Substitutions in an antibody Fv directed against ArdR

The target was the antirestriction protein ArdR from Pseudomonadota.

Target sequence: MTQLIEALRATATRWRAGNQEHPGGVVLVWEGEVYGWKNELRDPESERPGTYAVDKAGVVFKAEGGDNYNGAKAWVAVDPDGR

Starting Fv, numbered sequentially along each chain: VH: EVQLQQSGPELVQPGASVKISCKTSGYPFIILMIHWVKQSHGKSLEWIGGILSFDGKTSYKQSFKDKATLTVDKSSSTAYMELNSLTSEDSAVYYCATSLSKYWGQGTLVTVSA VL: DILLTQSPAILSVSPGERVSFSCRASQSVRKFLHWFQQRINGSPRLLIEYTSVLASGIPSRFSGSGSGTDFTLTINSVESEDIADYYCQQLGFYPRTFGSGTKLEIK

Predicted starting complex, target first:
Amino acid sequence: MTQLIEALRATATRWRAGNQEHPGGVVLVWEGEVYGWKNELRDPESERPGTYAVDKAGVVFKAEGGDNYNGAKAWVAVDPDGR
Amino acid sequence: EVQLQQSGPELVQPGASVKISCKTSGYPFIILMIHWVKQSHGKSLEWIGGILSFDGKTSYKQSFKDKATLTVDKSSSTAYMELNSLTSEDSAVYYCATSLSKYWGQGTLVTVSA
Amino acid sequence: DILLTQSPAILSVSPGERVSFSCRASQSVRKFLHWFQQRINGSPRLLIEYTSVLASGIPSRFSGSGSGTDFTLTINSVESEDIADYYCQQLGFYPRTFGSGTKLEIK
Repeated sequence: MTQLIEALRATATRWRAGNQEHPGGVVLVWEGEVYGWKNELRDPESERPGTYAVDKAGVVFKAEGGDNYNGAKAWVAVDPDGR
Repeated sequence: EVQLQQSGPELVQPGASVKISCKTSGYPFIILMIHWVKQSHGKSLEWIGGILSFDGKTSYKQSFKDKATLTVDKSSSTAYMELNSLTSEDSAVYYCATSLSKYWGQGTLVTVSA
Repeated sequence: DILLTQSPAILSVSPGERVSFSCRASQSVRKFLHWFQQRINGSPRLLIEYTSVLASGIPSRFSGSGSGTDFTLTINSVESEDIADYYCQQLGFYPRTFGSGTKLEIK
């Protein structure tokens, strides 16, 4: 878990360095690859369950609930030590 | 630069097995899902399955569940696909690709001599 | 499994022409459709991700549009280097599936 979260943070940081026109917000990651960015954490139903979102502070969120057809139900913060 | 380097071509007899490697460089391997794709000569691409590098969890297309076995070696950043009980229908080029299919290996030609 | 039907099987055009490739899904794949180019003896190359987003390093003459079940890849001015097979892929639902491809020929 900790290694995964650190890799997600590093991946998001690398993306932000090359995409400075998108400050703040959250970087969207699917199965380890960045596919998008949102100006704030919102609209979980636009994403599939299992999508990660990483904010500028390095807080990692996971899209949970729902299904791929209807989208996810909520963004849930991921605890580096427990989730 | 992200690269997926596959093992070289294989010429094998019916009934044998083959193990294809896919080494990742230029990206954190542990975070990726590695997908495998079959392309028979003159035909479209067919998804075989995928493996999450972090914990080795697999997903397979049902038709490949008894044909293919996916594994990873995190220490070498390498994913593997083993194909068993080979027949002429398994002759194809096999590709590995990253999670969103952004990066692809160069392909591995498997020829099953009939 | 979600069937992706590409039409036509072969497109034959002159250099500089605008060409469009069609991909139709048997059920909605929402935005989760990618387009690939494959040159002879080459690996697939990602052109368009998520219906309409141009992939890194891909020339701006390529574009994608559509949603749900009906998708289009467009080359607004075909160049000789565009001779290749073109495939659509849905990756929103398992098993992931590919279209049968459209071959682009240059007269």

All structures and binding effects described here were predicted by computation, and none was measured.

The VL L91→D + G92→L variant was predicted to bind more avidly than the starting Fv and became the parent sequence. These CDR-L3 positions kept their backbone hydrogen bonds to target R48 and N68, respectively. D91 added a salt bridge to R48, and L92 supplied a side chain that rested against N68. Either addition could have helped.

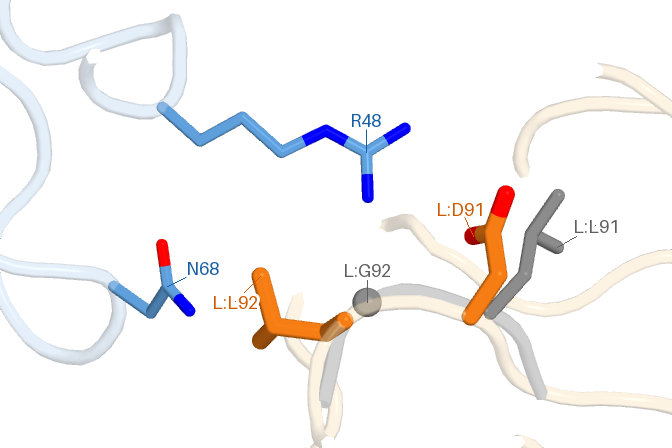
VL L91→D + G92→L near target R48 and N68, with old side chains in gray, new ones in orange and target residues in blue. In every panel, a dashed line is a polar contact in that particular model; the discussion ignores those that don't recur across predictions.

According to the structural model, VH G26→R + I31→R greatly decreased binding, and the pair was discarded. In CDR-H1, I31 had lain against target L4, A7 and G32. R31 instead touched A7 and A10 and hydrogen-bonded to T11, but brought its positive charge close to target R14. VH position 26 lost its backbone hydrogen bond to R14, and VH Y27 lost its hold on target G32 and E33. Repulsion and disrupted packing may both have contributed.

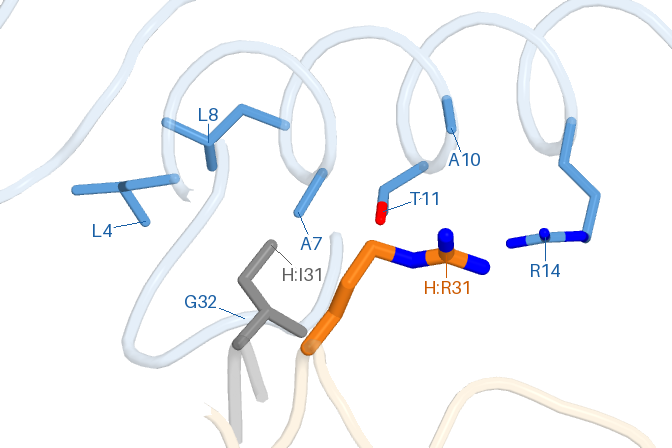
VH I31→R with target L4, A7, A10, T11 and R14.

The predicted outcome of VL R96→H was no real change in binding, and R96 was retained. The shorter histidine gave up the CDR-L3 salt bridge to target E31, and the hydrogen bond from VL Y94 to E31 also disappeared. A new one from VH S99 to the same carboxylate may have compensated.

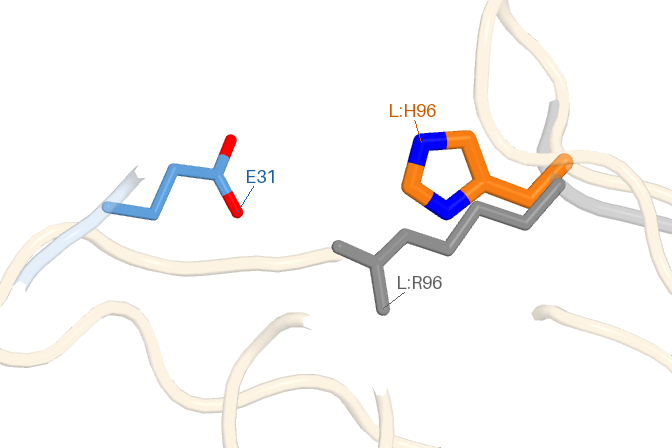
VL R96→H with target E31.

With VL R30→K, the modelled Fv appeared to bind more tightly, and this variant became the parent sequence. The CDR-L1 arginine had hydrogen-bonded to the backbone of target E45 and N68, whereas lysine bonded to the backbone of Y69 and lay against that residue. VL Y50 also gained a hydrogen bond to target R48, although several VH contacts with target E33 were lost. Lysine may have fitted the Y69 loop better.

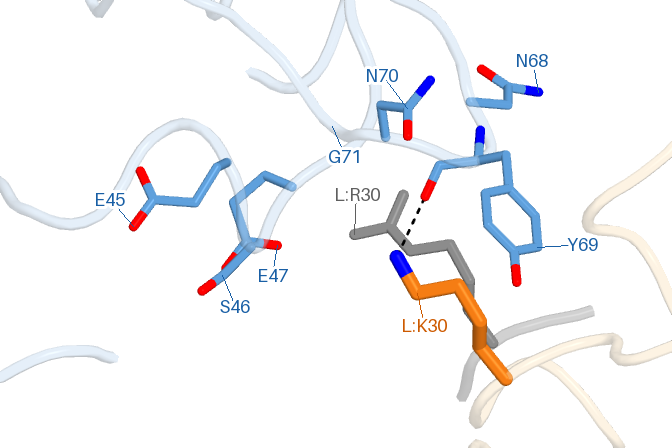
VL R30→K with target E45, N68 and Y69.

For VH M33→A + VL K30→R, predicted affinity was flat, and neither substitution was kept. A33, in CDR-H1, still touched target E31, and VH L52 joined it there. R30 recovered its bonds to the backbone of target E45 and N68. Because arginine had fared worse than lysine in the preceding comparison, A33 may have offset the reversion, but it was not tested alone.

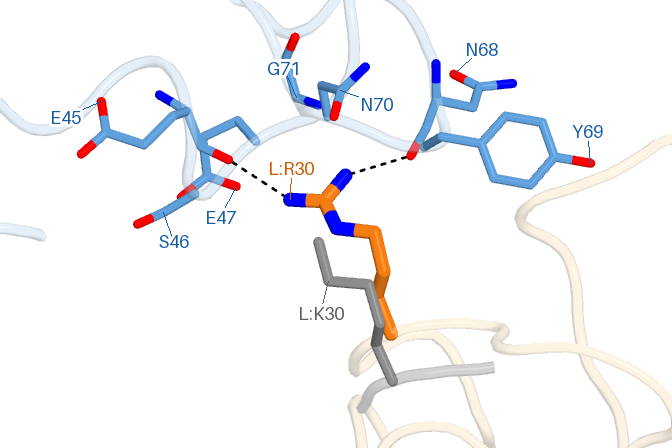
VL K30→R with target E45, N68 and Y69.

The Fv with VL S28→T was a comparable predicted binder to the parent sequence, which stayed in place. This CDR-L1 serine had only grazed target Y69. Threonine, larger by a methyl group, made fuller contact, apparently too minor an addition to matter.

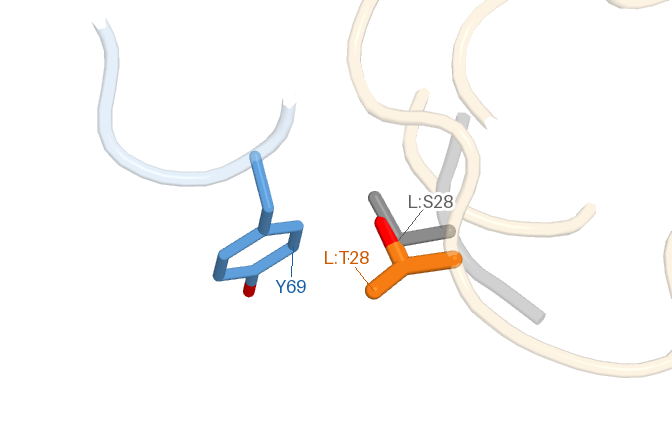
VL S28→T with target Y69.

The VL L92→K variant was expected to bind far less avidly than the parent sequence and was dropped. Lysine kept the backbone hydrogen bond to target N68 and added a second from its side chain. However, leucine's packing against N68 and Y69 vanished, as did that of VL F93 against Y69. The site seemed to value nonpolar contact over an extra polar bond.

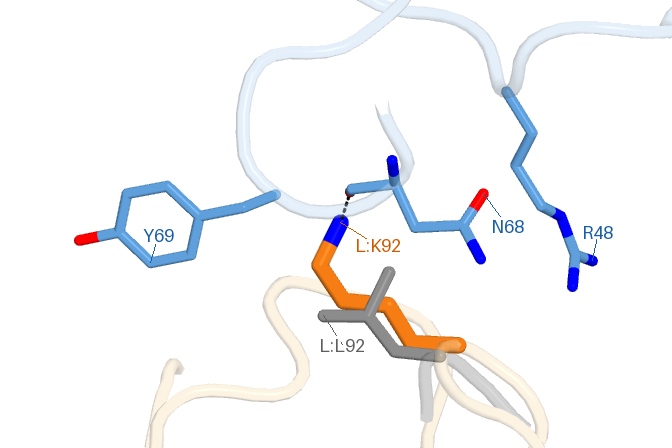
VL L92→K with target R48, N68 and Y69.

In the structural model, VH S99→P left binding essentially unaffected, so serine remained. S99, in CDR-H3, had hydrogen-bonded to target E31 and, through its backbone, to E33. Proline, lacking both a hydroxyl and an amide hydrogen, made neither bond but rested against both glutamates. That packing may have balanced the loss.

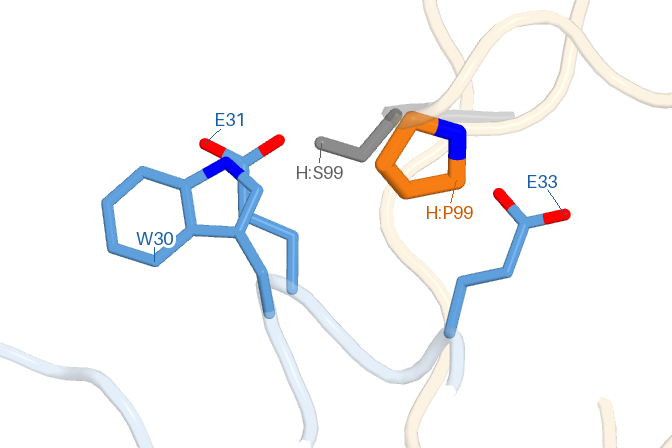
VH S99→P with target W30, E31 and E33.

The computed outcome of VH Y103→S + VL D91→N was no appreciable change in binding, and the pair was not adopted. Y103, at the end of CDR-H3, had scarcely reached target E33, and serine made no lasting contact. Neutral N91 kept the backbone hydrogen bond to target R48 but lost the salt bridge. This suggested that the charge was dispensable and that L92 may have supplied much of the first variant's gain.

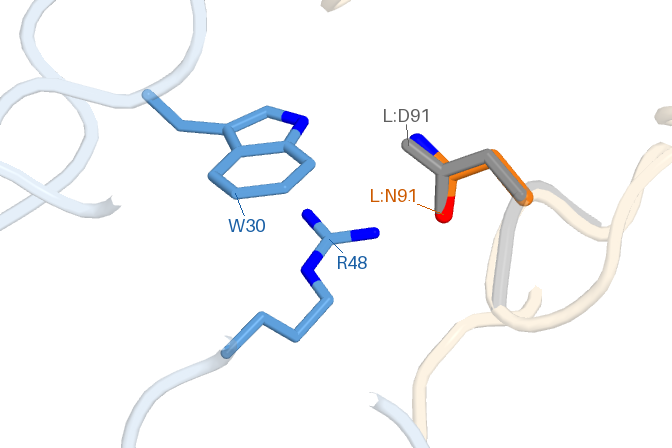
VL D91→N with target W30 and R48.

With VH Y103→Q, the Fv appeared in the model to bind about as tightly, and the parent sequence was unchanged. Glutamine lost the marginal contact with target E33, while VH L100 gained contact with target W30. Position 103 again seemed peripheral.

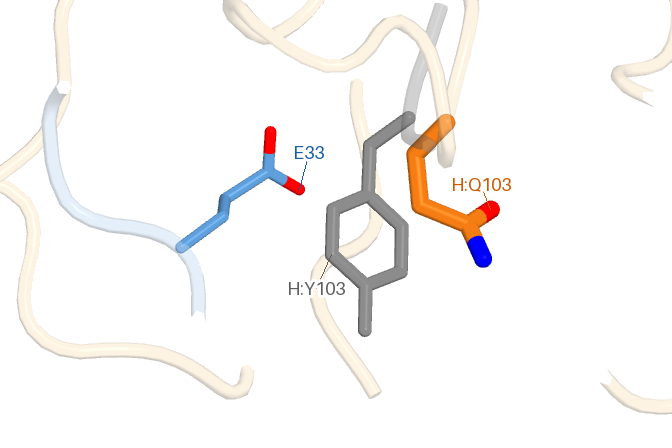
VH Y103→Q with target E33.

Predicted affinity fell sharply for VH S99→Y + VL F32→D, and both were rejected. Y99 spread across target W30, E31 and E33 but lost serine's hydrogen bonds, and adjacent VH L100 lost its backbone bond and packing with E33. In CDR-L1, D32 traded aromatic packing against target R48 for a salt bridge. Crowding of CDR-H3, loss of the VL ring, or both could have been responsible.

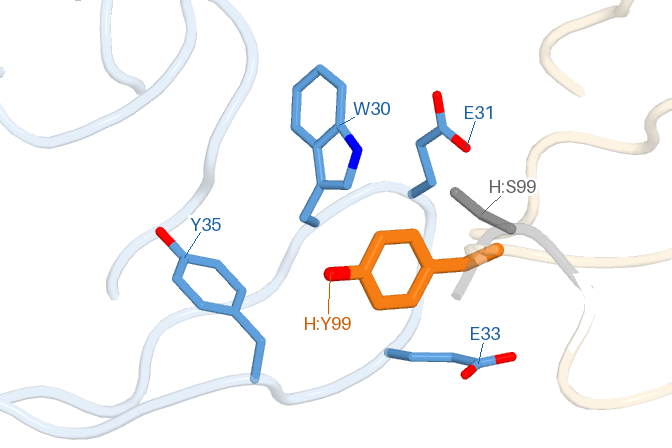
VH S99→Y with target W30, E31, E33 and Y35.

The Fv with VH L100→I + VL L92→F was a weaker predicted binder than the parent sequence and was set aside. L100 had made a backbone hydrogen bond to target E33 and lain against E33 and Y35, whereas I100 merely brushed W30. Bonds from VH S99 to target E33 and from VH K102 to target V34 also disappeared. F92 preserved leucine's contacts, but VL K30 no longer packed against target Y69. The cost could not be assigned to either substitution.

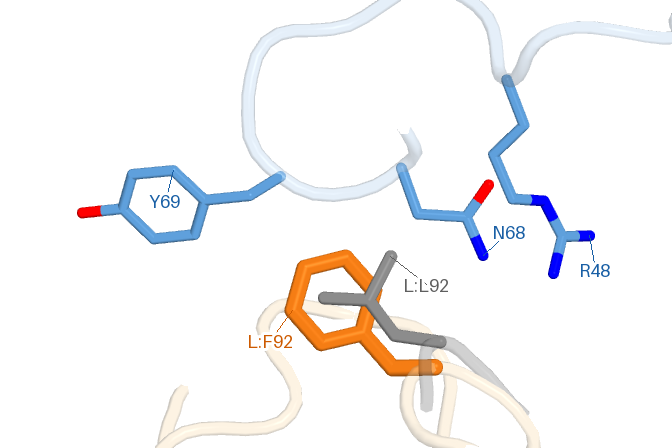
VL L92→F with target R48, N68 and Y69.

The VH S99→D variant was predicted to bind less avidly than the parent sequence and was not kept. Aspartate lost serine's hydrogen bonds and placed a negative charge beside target E31, while VH L100 disengaged from target E33. A new salt bridge from VH K102 to E33 apparently did not outweigh the repulsion and lost contacts.

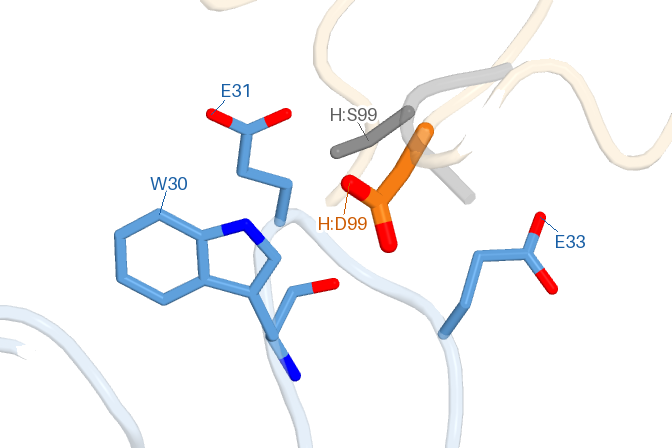
VH S99→D with target W30, E31 and E33.

According to the model, VH L100→F + VL F93→V left binding much the same, and the parent sequence stood. F100 contacted target W30, E33 and Y35 but lacked leucine's backbone bond to E33. In CDR-L3, the smaller V93 hardly reached target Y69, against which phenylalanine had rested. The effects may have been individually small or may have cancelled.

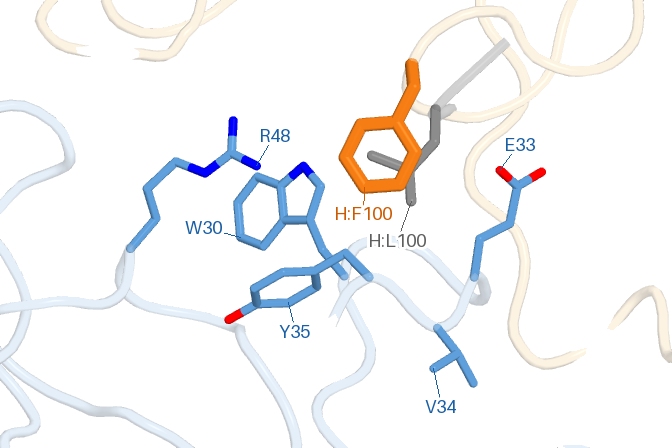
VH L100→F with target W30, E33 and Y35.

The predicted outcome of VH S99→G was a gain in binding, and this variant became the parent sequence. Glycine gave up serine's contacts with target E31 but kept the backbone hydrogen bond to E33, and VH L100 now reached target W30. Removing the side chain may have let CDR-H3 settle against the glutamates without the bulk of tyrosine or the charge of aspartate.

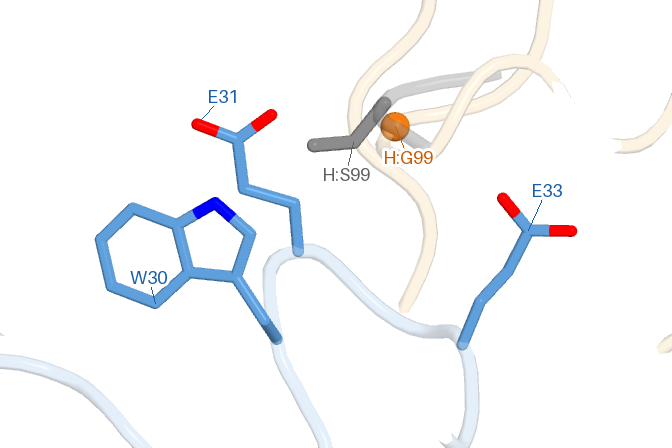
VH S99→G with target W30, E31 and E33.

With VH L100→I + VL F32→Y, the modelled Fv appeared to bind more tightly, and both substitutions were kept. I100 retained the backbone hydrogen bond to target E33 but lost leucine's packing against W30, E33 and Y35. Y32 lay against target R48 as phenylalanine had, while VH G99 and K102 lost their bonds to target E33 and V34. The contacts did not explain the gain. I100 had earlier been part of a weaker variant, but with a different partner and with serine at position 99.

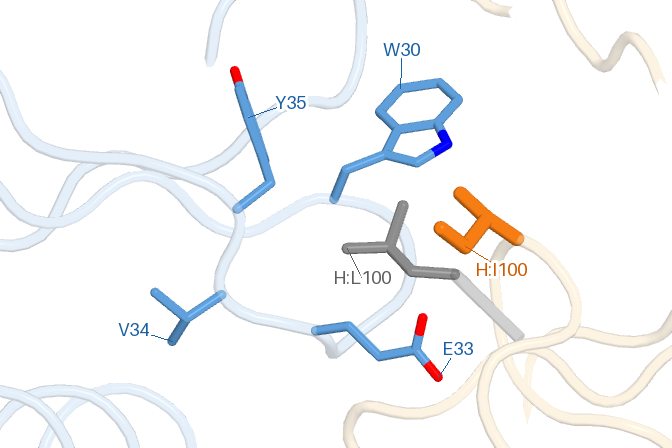
VH L100→I with target W30, E33, V34 and Y35.

This last variant was the best overall and was predicted to bind far better than the starting Fv, with a confidently modelled interface. It carried VH S99→G + L100→I and VL R30→K + F32→Y + L91→D + G92→L.

Final Fv: VH: EVQLQQSGPELVQPGASVKISCKTSGYPFIILMIHWVKQSHGKSLEWIGGILSFDGKTSYKQSFKDKATLTVDKSSSTAYMELNSLTSEDSAVYYCATGISKYWGQGTLVTVSA VL: DILLTQSPAILSVSPGERVSFSCRASQSVKKYLHWFQQRINGSPRLLIEYTSVLASGIPSRFSGSGSGTDFTLTINSVESEDIADYYCQQDLFYPRTFGSGTKLEIK

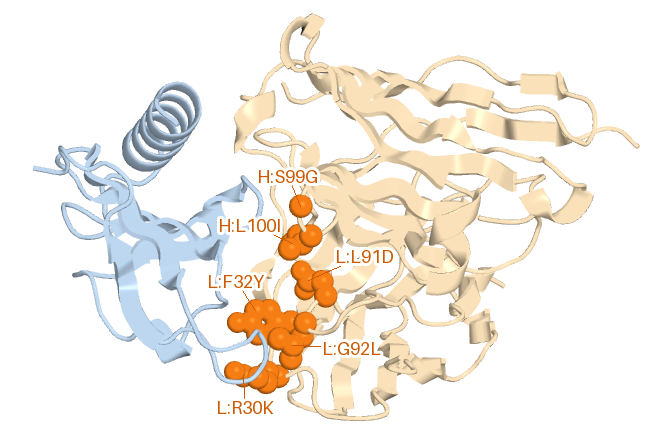
The final complex, with the target in pale blue, the Fv in pale orange and side chains that differ from the start as orange spheres.

Overall, the predictions favored nonpolar side chains, VH I31 and F54, against the target helix around L4, and polar partners for target E31 and E33, supplied by VH H35 and T98 and VL Y94 and R96. The R96 salt bridge was replaceable. Beside these glutamates, glycine did best at VH 99, and the best designs kept a backbone hydrogen bond from a hydrophobic VH 100 to E33. Around target R48, N68 and Y69, the predictions favored leucine at VL 92, lysine at VL 30 and an aromatic ring at VL 32, with aspartate or asparagine accommodated at VL 91. VL 28 and VH 103 mattered little. The predictions argued most directly against lysine at VL 92 and aspartate at VH 99. Arginine at VH 26 and 31, tyrosine at VH 99 and aspartate at VL 32 were also disfavored, though only as members of pairs.